# Editing a minibinder against a VRR-NUC domain

The binder covers a helical surface on a VRR-NUC domain-containing protein from Candidatus Magasanikbacteria, where polar and charged side chains surround a hydrophobic patch. It is an 86-residue minibinder that lays its β-strands against this surface.

Target sequence: MRPKSLKEKQIRQQVISYIKMKGYFWWYNLQGLGCFLGLPDIFLLCKGQLLGIEFKTEKGMQSDMQKNFEQLFGEHGGLYYVVRKLEDFLEIEKIFNYKIWRKSSISKSTS

Starting binder: MSMEEMREIARKFVEELKKRLKNILWINVVERDGEIFVMAGEPNEEDEEPDIFKLIIEPDGVKVPESDYEDAQELVREIVEKVLSQ

Backbone model:
Amino acid sequence: MRPKSLKEKQIRQQVISYIKMKGYFWWYNLQGLGCFLGLPDIFLLCKGQLLGIEFKTEKGMQSDMQKNFEQLFGEHGGLYYVVRKLEDFLEIEKIFNYKIWRKSSISKSTS
Amino acid sequence: MSMEEMREIARKFVEELKKRLKNILWINVVERDGEIFVMAGEPNEEDEEPDIFKLIIEPDGVKVPESDYEDAQELVREIVEKVLSQ
Repeated sequence: MRPKSLKEKQIRQQVISYIKMKGYFWWYNLQGLGCFLGLPDIFLLCKGQLLGIEFKTEKGMQSDMQKNFEQLFGEHGGLYYVVRKLEDFLEIEKIFNYKIWRKSSISKSTS
Repeated sequence: MSMEEMREIARKFVEELKKRLKNILWINVVERDGEIFVMAGEPNEEDEEPDIFKLIIEPDGVKVPESDYEDAQELVREIVEKVLSQ
């Protein structure tokens, strides 16, 4: 079961370590009583853009609640990404640094 | 420093870190915008946050970032001192 929690935890650790080293503003979303169902693992706020980032293994799938959140978040202008390896975030970072204030919305094909 | 010199420091740092740590699960070396970021993770079953070892290598010098774990930061400093003395 390669896509199980240990592999996902390592991917999360790698990406969050990079986020911390770069000094981005981010926080964990903890599922609890009264929270919105399907929240991504973290939010990252940079240059006025709110990014929701969900960590998954290579074969990992979003839950129905996560898919619902993603749709609603996008409809209200949020940016939602599924990140499966450090390189996925590095590509988001490139786009983020050059395009966030321009809002290239139809290009939501990023990871 | 040149990028080649920076890469050599990163290589030596990773070599020494592997000797010092027994349970490294992952190591990443990222080159971005003329800097090199070195990160390594060791699981901490007693804590939600892993033990993370961090180094930033810039043309102007080597930086040891602040860490949530003082022991990890101190080990990184020790390794940097060893590597730069070679």

All structures and effects here come from computational prediction, and none is measured. Each candidate edits the baseline, the best design so far, and is compared with it. Edits always refer to binder residues.

## Candidate 1: p.Glu49Thr

Problem: Does p.Glu49Thr give better predicted affinity than the baseline has?

Solution: No, poorer. Glu49, in a binder loop, only grazes the target's Lys20 and Tyr28, and the threonine variant has no reliable pose. Losing a negative charge near lysine may matter, but such faint contacts explain little.

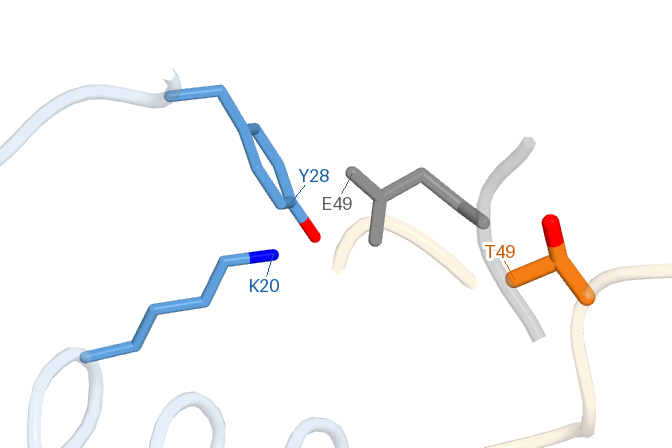
p.Glu49Thr near target Lys20 and Tyr28, with the old side chain gray, the new one orange and target residues blue. In every panel, a dashed line is a polar contact in that particular model; the discussion ignores those that don't recur across predictions.

## Candidate 2: p.Val30Thr + p.Pro50Glu

Problem: Should p.Val30Thr + p.Pro50Glu be considered a predicted gain-of-binding variant?

Solution: No, it loses heavily, and its placement becomes uncertain. In the baseline, Val30 on the first strand rests against the target's Tyr18 and Leu90, while the loop residue Pro50 meets target Gln13. Threonine brings a hydroxyl to a greasy patch, and glutamate replaces a rigid ring with a flexible, charged chain. Either could be responsible.

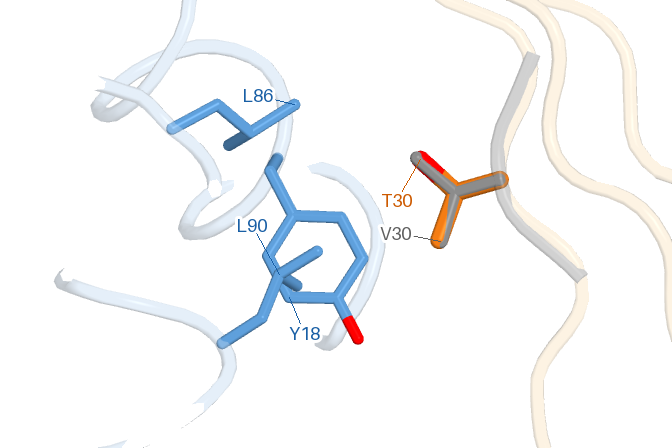
p.Val30Thr, laid onto the baseline pose, with target Tyr18, Leu86 and Leu90.

## Candidate 3: p.Ile56Val

Problem: Is predicted binding worse or better with p.Ile56Val?

Solution: Much worse. Ile56, on the third strand, touches the target's Met21, and with valine no dependable pose emerges. Valine is just one carbon smaller, which suggests that this hydrophobic contact needs isoleucine's reach.

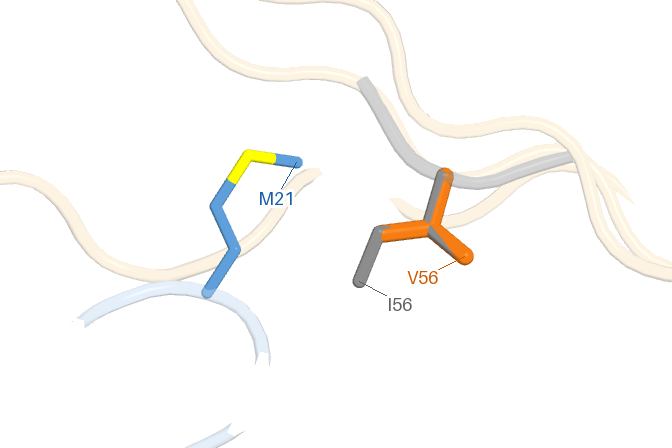
p.Ile56Val, laid onto the baseline pose, with target Met21.

## Candidate 4: p.Glu35Ile + p.Val76Ala

Problem: Does p.Glu35Ile + p.Val76Ala reduce the binder's predicted affinity?

Solution: No, it raises it, and both edits enter the baseline. Position 35 lies on the second strand and position 76 in the second helix. Neither holds a steady target contact before or after, so contacts do not explain the gain, and neither edit can be credited alone.

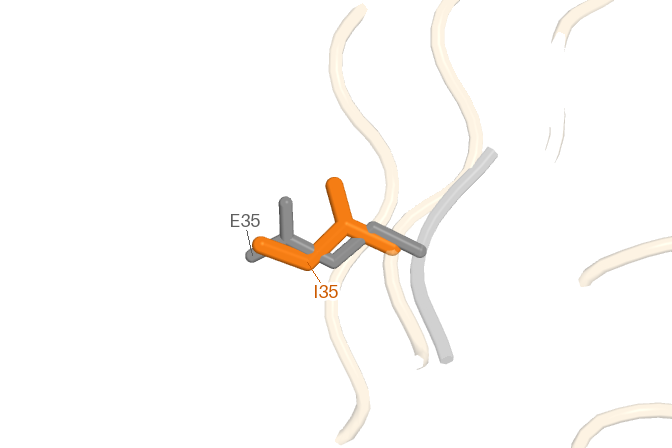
p.Glu35Ile, with no target residue close enough to draw.

## Candidate 5: p.Asn28Asp + p.Lys63Val

Problem: Which direction does predicted affinity move with p.Asn28Asp + p.Lys63Val?

Solution: Sharply downward. Asn28, on the first strand, hydrogen-bonds to the target's Gln14 and leans on Leu86, and aspartate does likewise. On the fourth strand, Val63 reaches target Ile106 and Lys108, whereas lysine has no lasting contact. However, the binder shifts: its Leu25 and Trp26 leave target Gln10, and its Phe37 leaves Tyr18. The new contacts apparently fail to compensate.

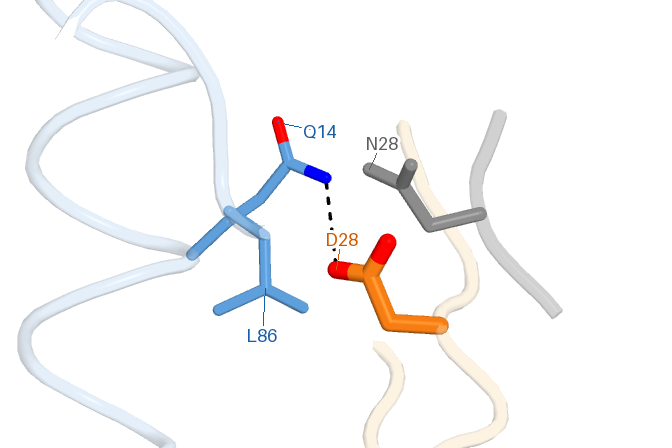
p.Asn28Asp with target Gln14 and Leu86.

## Candidate 6: p.Asn28Asp

Problem: How does predicted binding shift, if at all, with p.Asn28Asp alone?

Solution: It shifts downward. The hydrogen bond to target Gln14 and the contact with Leu86 both survive, so the likely cost is the charge. A carboxylate is harder to pull out of water than a neutral amide, especially beside a leucine.

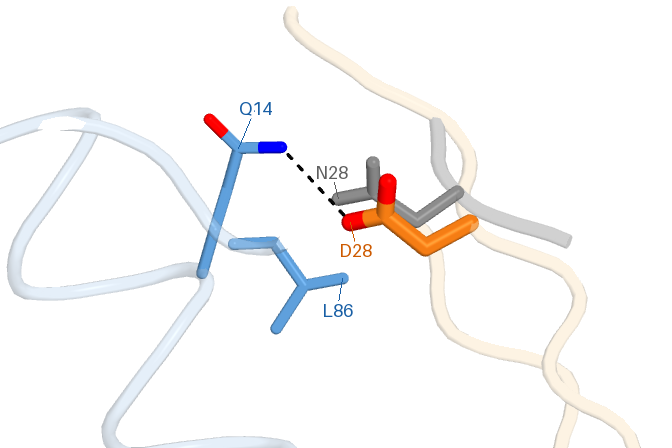
p.Asn28Asp beside the target's Gln14 and Leu86.

## Candidate 7: p.Trp26Gln

Problem: Is p.Trp26Gln expected to give better affinity than the baseline has?

Solution: No, far poorer. Trp26, on the first strand, spreads its rings across the target's Gln10, Gln13 and Gln14, while the glutamine variant cannot be placed reliably. Even polar side chains offer surface to pack against, and glutamine probably covers too little of it.

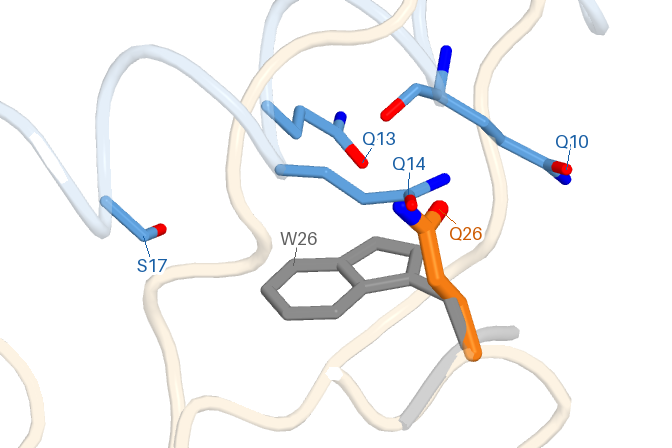
p.Trp26Gln, laid onto the baseline pose, with target Gln10, Gln13, Gln14 and Ser17.

## Candidate 8: p.Pro43Glu

Problem: Does p.Pro43Glu count as a predicted gain-of-binding variant?

Solution: No, it is about neutral, and the baseline stands. Neither residue at this loop position steadily touches the target. The binder's Leu25 loses contact with target Gln10, at no evident cost.

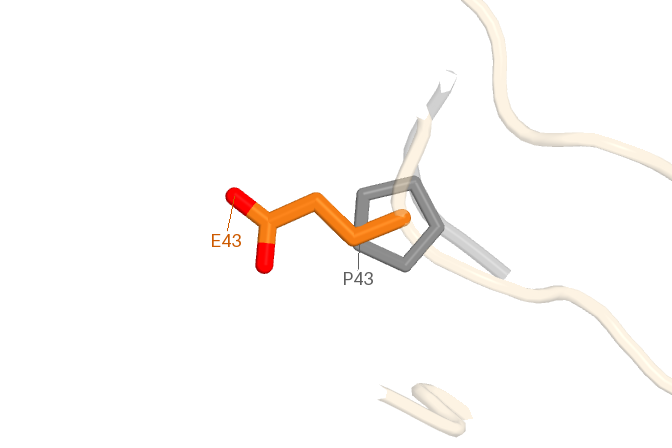
p.Pro43Glu, with the old binder laid onto the new pose and no target residue near enough to draw.

## Candidate 9: p.Lys63Val

Problem: Is modelled binding worse or better with p.Lys63Val alone?

Solution: Neither; it is essentially unchanged, and the edit is not kept. Here both lysine and valine lack a stable target contact. Of the edits paired in candidate 5, only p.Asn28Asp hurts by itself, though less than the pair does.

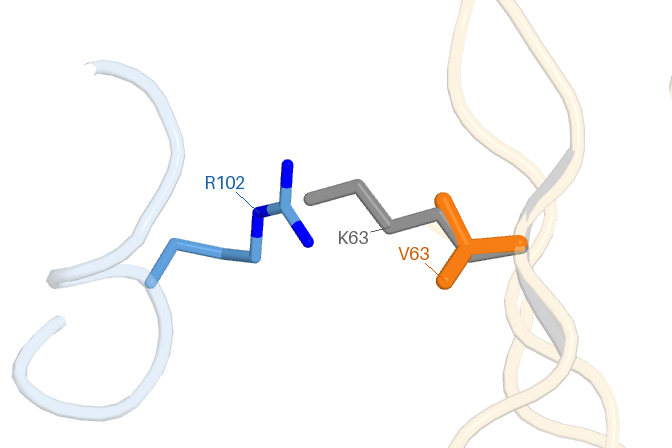
p.Lys63Val and target Arg102, with the old binder laid onto the new pose.

## Candidate 10: p.Val30Ala

Problem: Is p.Val30Ala predicted to reduce affinity?

Solution: Yes, greatly. Valine fits against the target's Tyr18 and Leu90, whereas alanine leaves the pose uncertain. Together with the threonine in candidate 2, this suggests that the site wants both bulk and nonpolar character, although only alanine is tested alone.

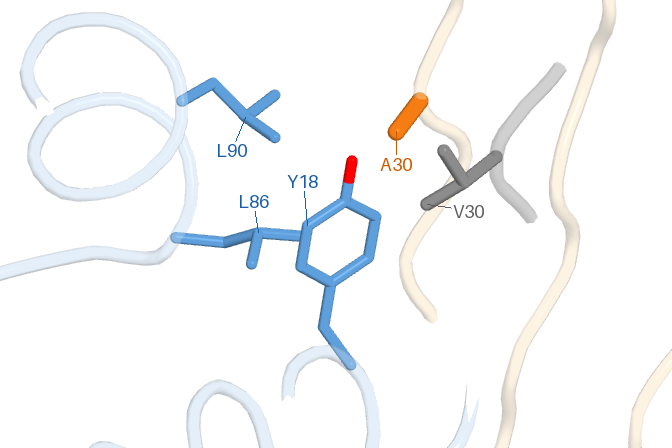
p.Val30Ala with target Tyr18, Leu86 and Leu90.

## Candidate 11: p.Met39Phe

Problem: Which way does computed affinity move with p.Met39Phe?

Solution: Strongly upward, and the edit joins the baseline. Met39, on the second strand, contacts the target's Ser17, Tyr18 and Met21. Phenylalanine gives up Ser17, keeps Tyr18 and Met21, and adds Gln14 and Leu86. Its broad, rigid ring probably fills the hydrophobic patch better.

Elsewhere, binder Glu49 gains a salt bridge to target Arg12, while binder Leu25 and Ile56 lose touch with Gln10 and Met21, respectively.

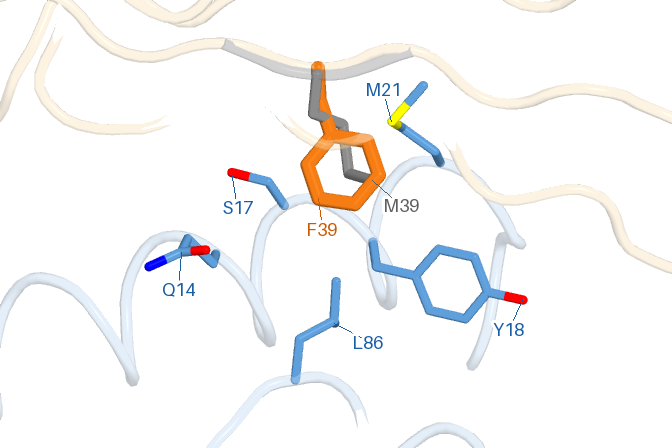
p.Met39Phe among target Gln14, Ser17, Tyr18, Met21 and Leu86, with the old binder laid onto the new pose.

## Candidate 12: p.Asn28Asp

Problem: How does predicted binding shift, if at all, with p.Asn28Asp on this baseline?

Solution: It shifts far downward. Asparagine still engages target Gln14 and Leu86, but aspartate now yields no trustworthy pose. The binder's Phe39 touches those same residues and may make the surroundings even less welcoming to a charge.

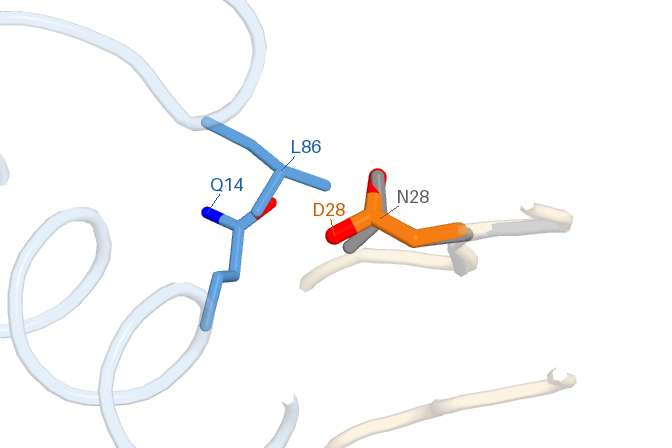
p.Asn28Asp, laid onto the baseline pose, with target Gln14 and Leu86.

## Candidate 13: p.Asn28Asp + p.Lys63Val

Problem: Does p.Asn28Asp + p.Lys63Val give better predicted affinity than the current baseline has?

Solution: No, much poorer. Asp28 retains asparagine's contacts with target Gln14 and Leu86, and position 63 makes no steady contact with either side chain. Yet the binder moves, breaking the salt bridges from its Glu48, Glu49 and Asp68 to the target's Lys9, Arg12 and Lys20, respectively. A preserved local hydrogen bond does not guarantee a preserved interface.

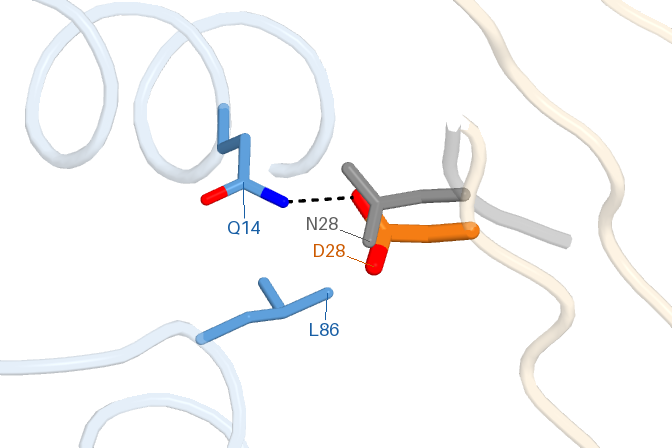
p.Asn28Asp next to target Gln14 and Leu86.

## Candidate 14: p.Glu48Trp

Problem: Should p.Glu48Trp be considered a gain-of-binding variant in the predictions?

Solution: No, it loses a great deal. The loop residue Glu48 forms a salt bridge with target Lys9, and the tryptophan variant has no credible placement. A bulky, neutral ring cannot replace that charge pairing and may also crowd the loop.

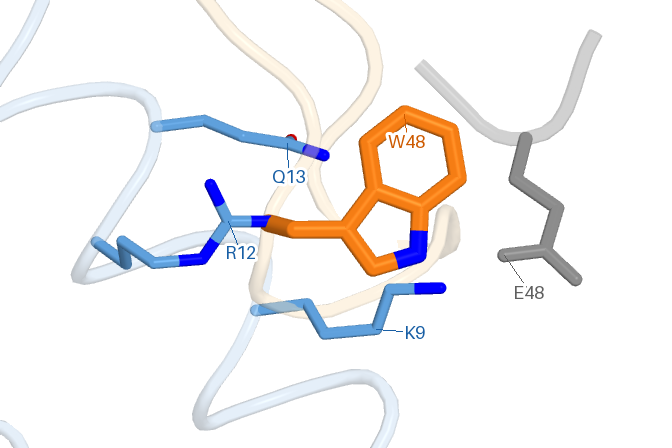
p.Glu48Trp, laid onto the baseline pose, with target Lys9, Arg12 and Gln13.

## Candidate 15: p.Asn28Asp + p.Gly41Ala

Problem: Is binding expected to be worse or better with p.Asn28Asp + p.Gly41Ala?

Solution: Far worse. In the baseline, Asn28 holds target Gln14 and Leu86, while Gly41 on the second strand has no consistent target contact. The variant's pose is unresolved. Since p.Asn28Asp alone does similar damage, alanine offers no visible rescue, and its own effect remains unknown.

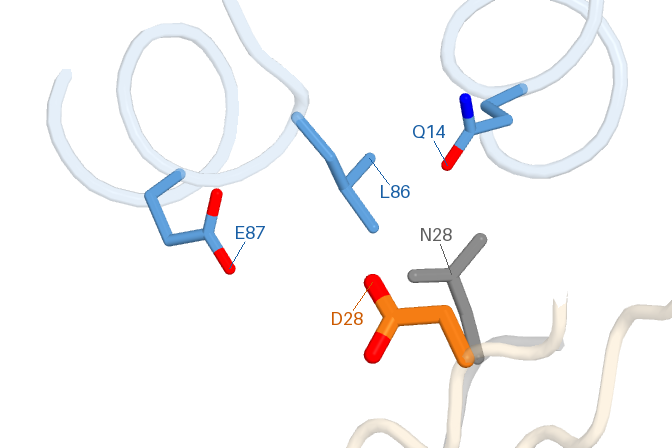
p.Asn28Asp, laid onto the baseline pose, with target Gln14, Leu86 and Glu87.

## Candidate 16: p.Lys63Val

Problem: Does p.Lys63Val reduce this baseline's predicted affinity?

Solution: No, it leaves it about as is, and the edit is not adopted. Valine picks up a contact with target Ile106 that lysine lacks, and binder Trp26 gains a hydrogen bond to target Gln13. Added contacts need not mean an improved design.

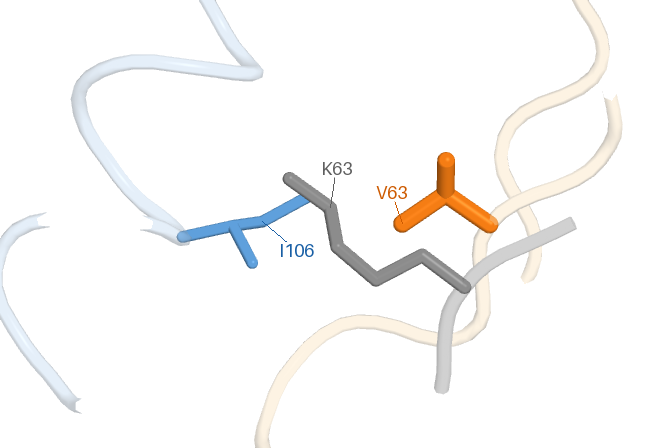
p.Lys63Val with target Ile106.

## Candidate 17: p.Asn28Asp + p.Phe53Tyr

Problem: Which direction does predicted affinity move with p.Asn28Asp + p.Phe53Tyr?

Solution: Downward. Asp28 keeps the contacts with target Gln14 and Leu86 and adds a salt bridge to Arg2. Position 53, on the third strand, has no steady target contact as either residue. Binder Leu25 regains target Gln10, while Glu49 trades its Arg12 salt bridge for a hydrogen bond to Gln13. The loss is smaller than with p.Asn28Asp alone on this baseline, perhaps because Arg2 partly offsets the charge.

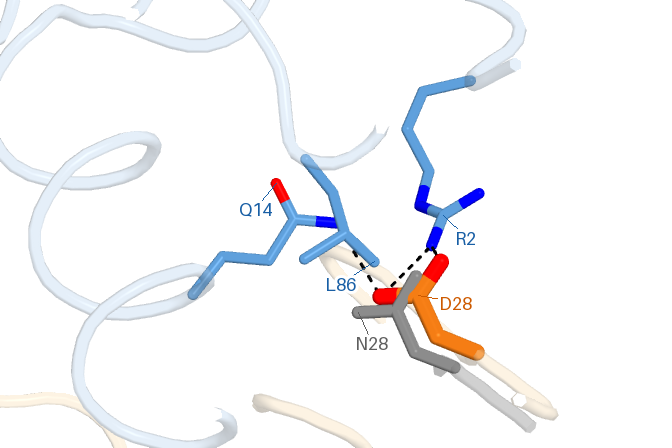
p.Asn28Asp with target Arg2, Gln14 and Leu86.

## The resulting design

The best design is candidate 11, which carries p.Glu35Ile + p.Met39Phe + p.Val76Ala. Its interface is modelled with confidence, and its predicted binding is far better than the starting binder's.

Final binder: MSMEEMREIARKFVEELKKRLKNILWINVVERDGIIFVFAGEPNEEDEEPDIFKLIIEPDGVKVPESDYEDAQELAREIVEKVLSQ

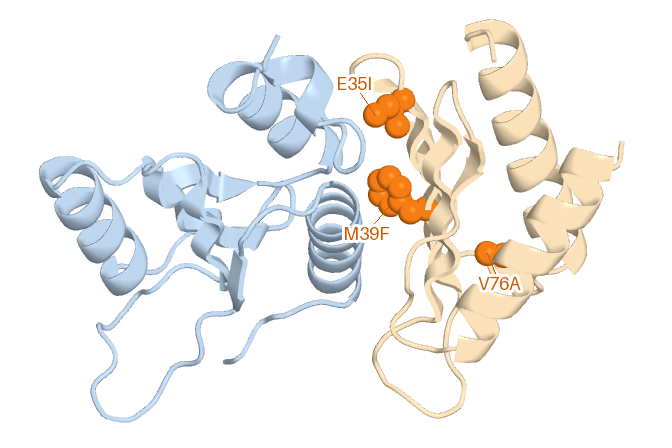
The final complex, with the target pale blue, the binder pale orange and the side chains that differ from the start as orange spheres.

## What this target wants

At the centre, the predictions favor generous hydrophobic side chains. The binder's Phe39 spans target Gln14, Tyr18, Met21 and Leu86, supported by Val30 against Tyr18 and Leu90, and by Phe37 against Tyr18, Met21 and Lys22. Alongside, they favor a large aromatic at binder position 26 over the target's glutamines, and a neutral amide at position 28 to hydrogen-bond with Gln14.

Around the rim, the modelled interface pairs opposite charges. Binder Glu48, Glu49 and Asp68 meet target Lys9, Arg12 and Lys20, while binder Arg32 meets Glu93 despite the like-charged Lys94 nearby. Of these binder positions, only 48 and 49 are tested, and both fare better as glutamate.

The predictions argue against aspartate at binder position 28, shrinking Trp26 or Val30, and removing the loop's acidic side chains. Shortening Ile56 is also costly, at least before Phe39 is present. The edits tried at positions 43 and 63 make little difference on their own.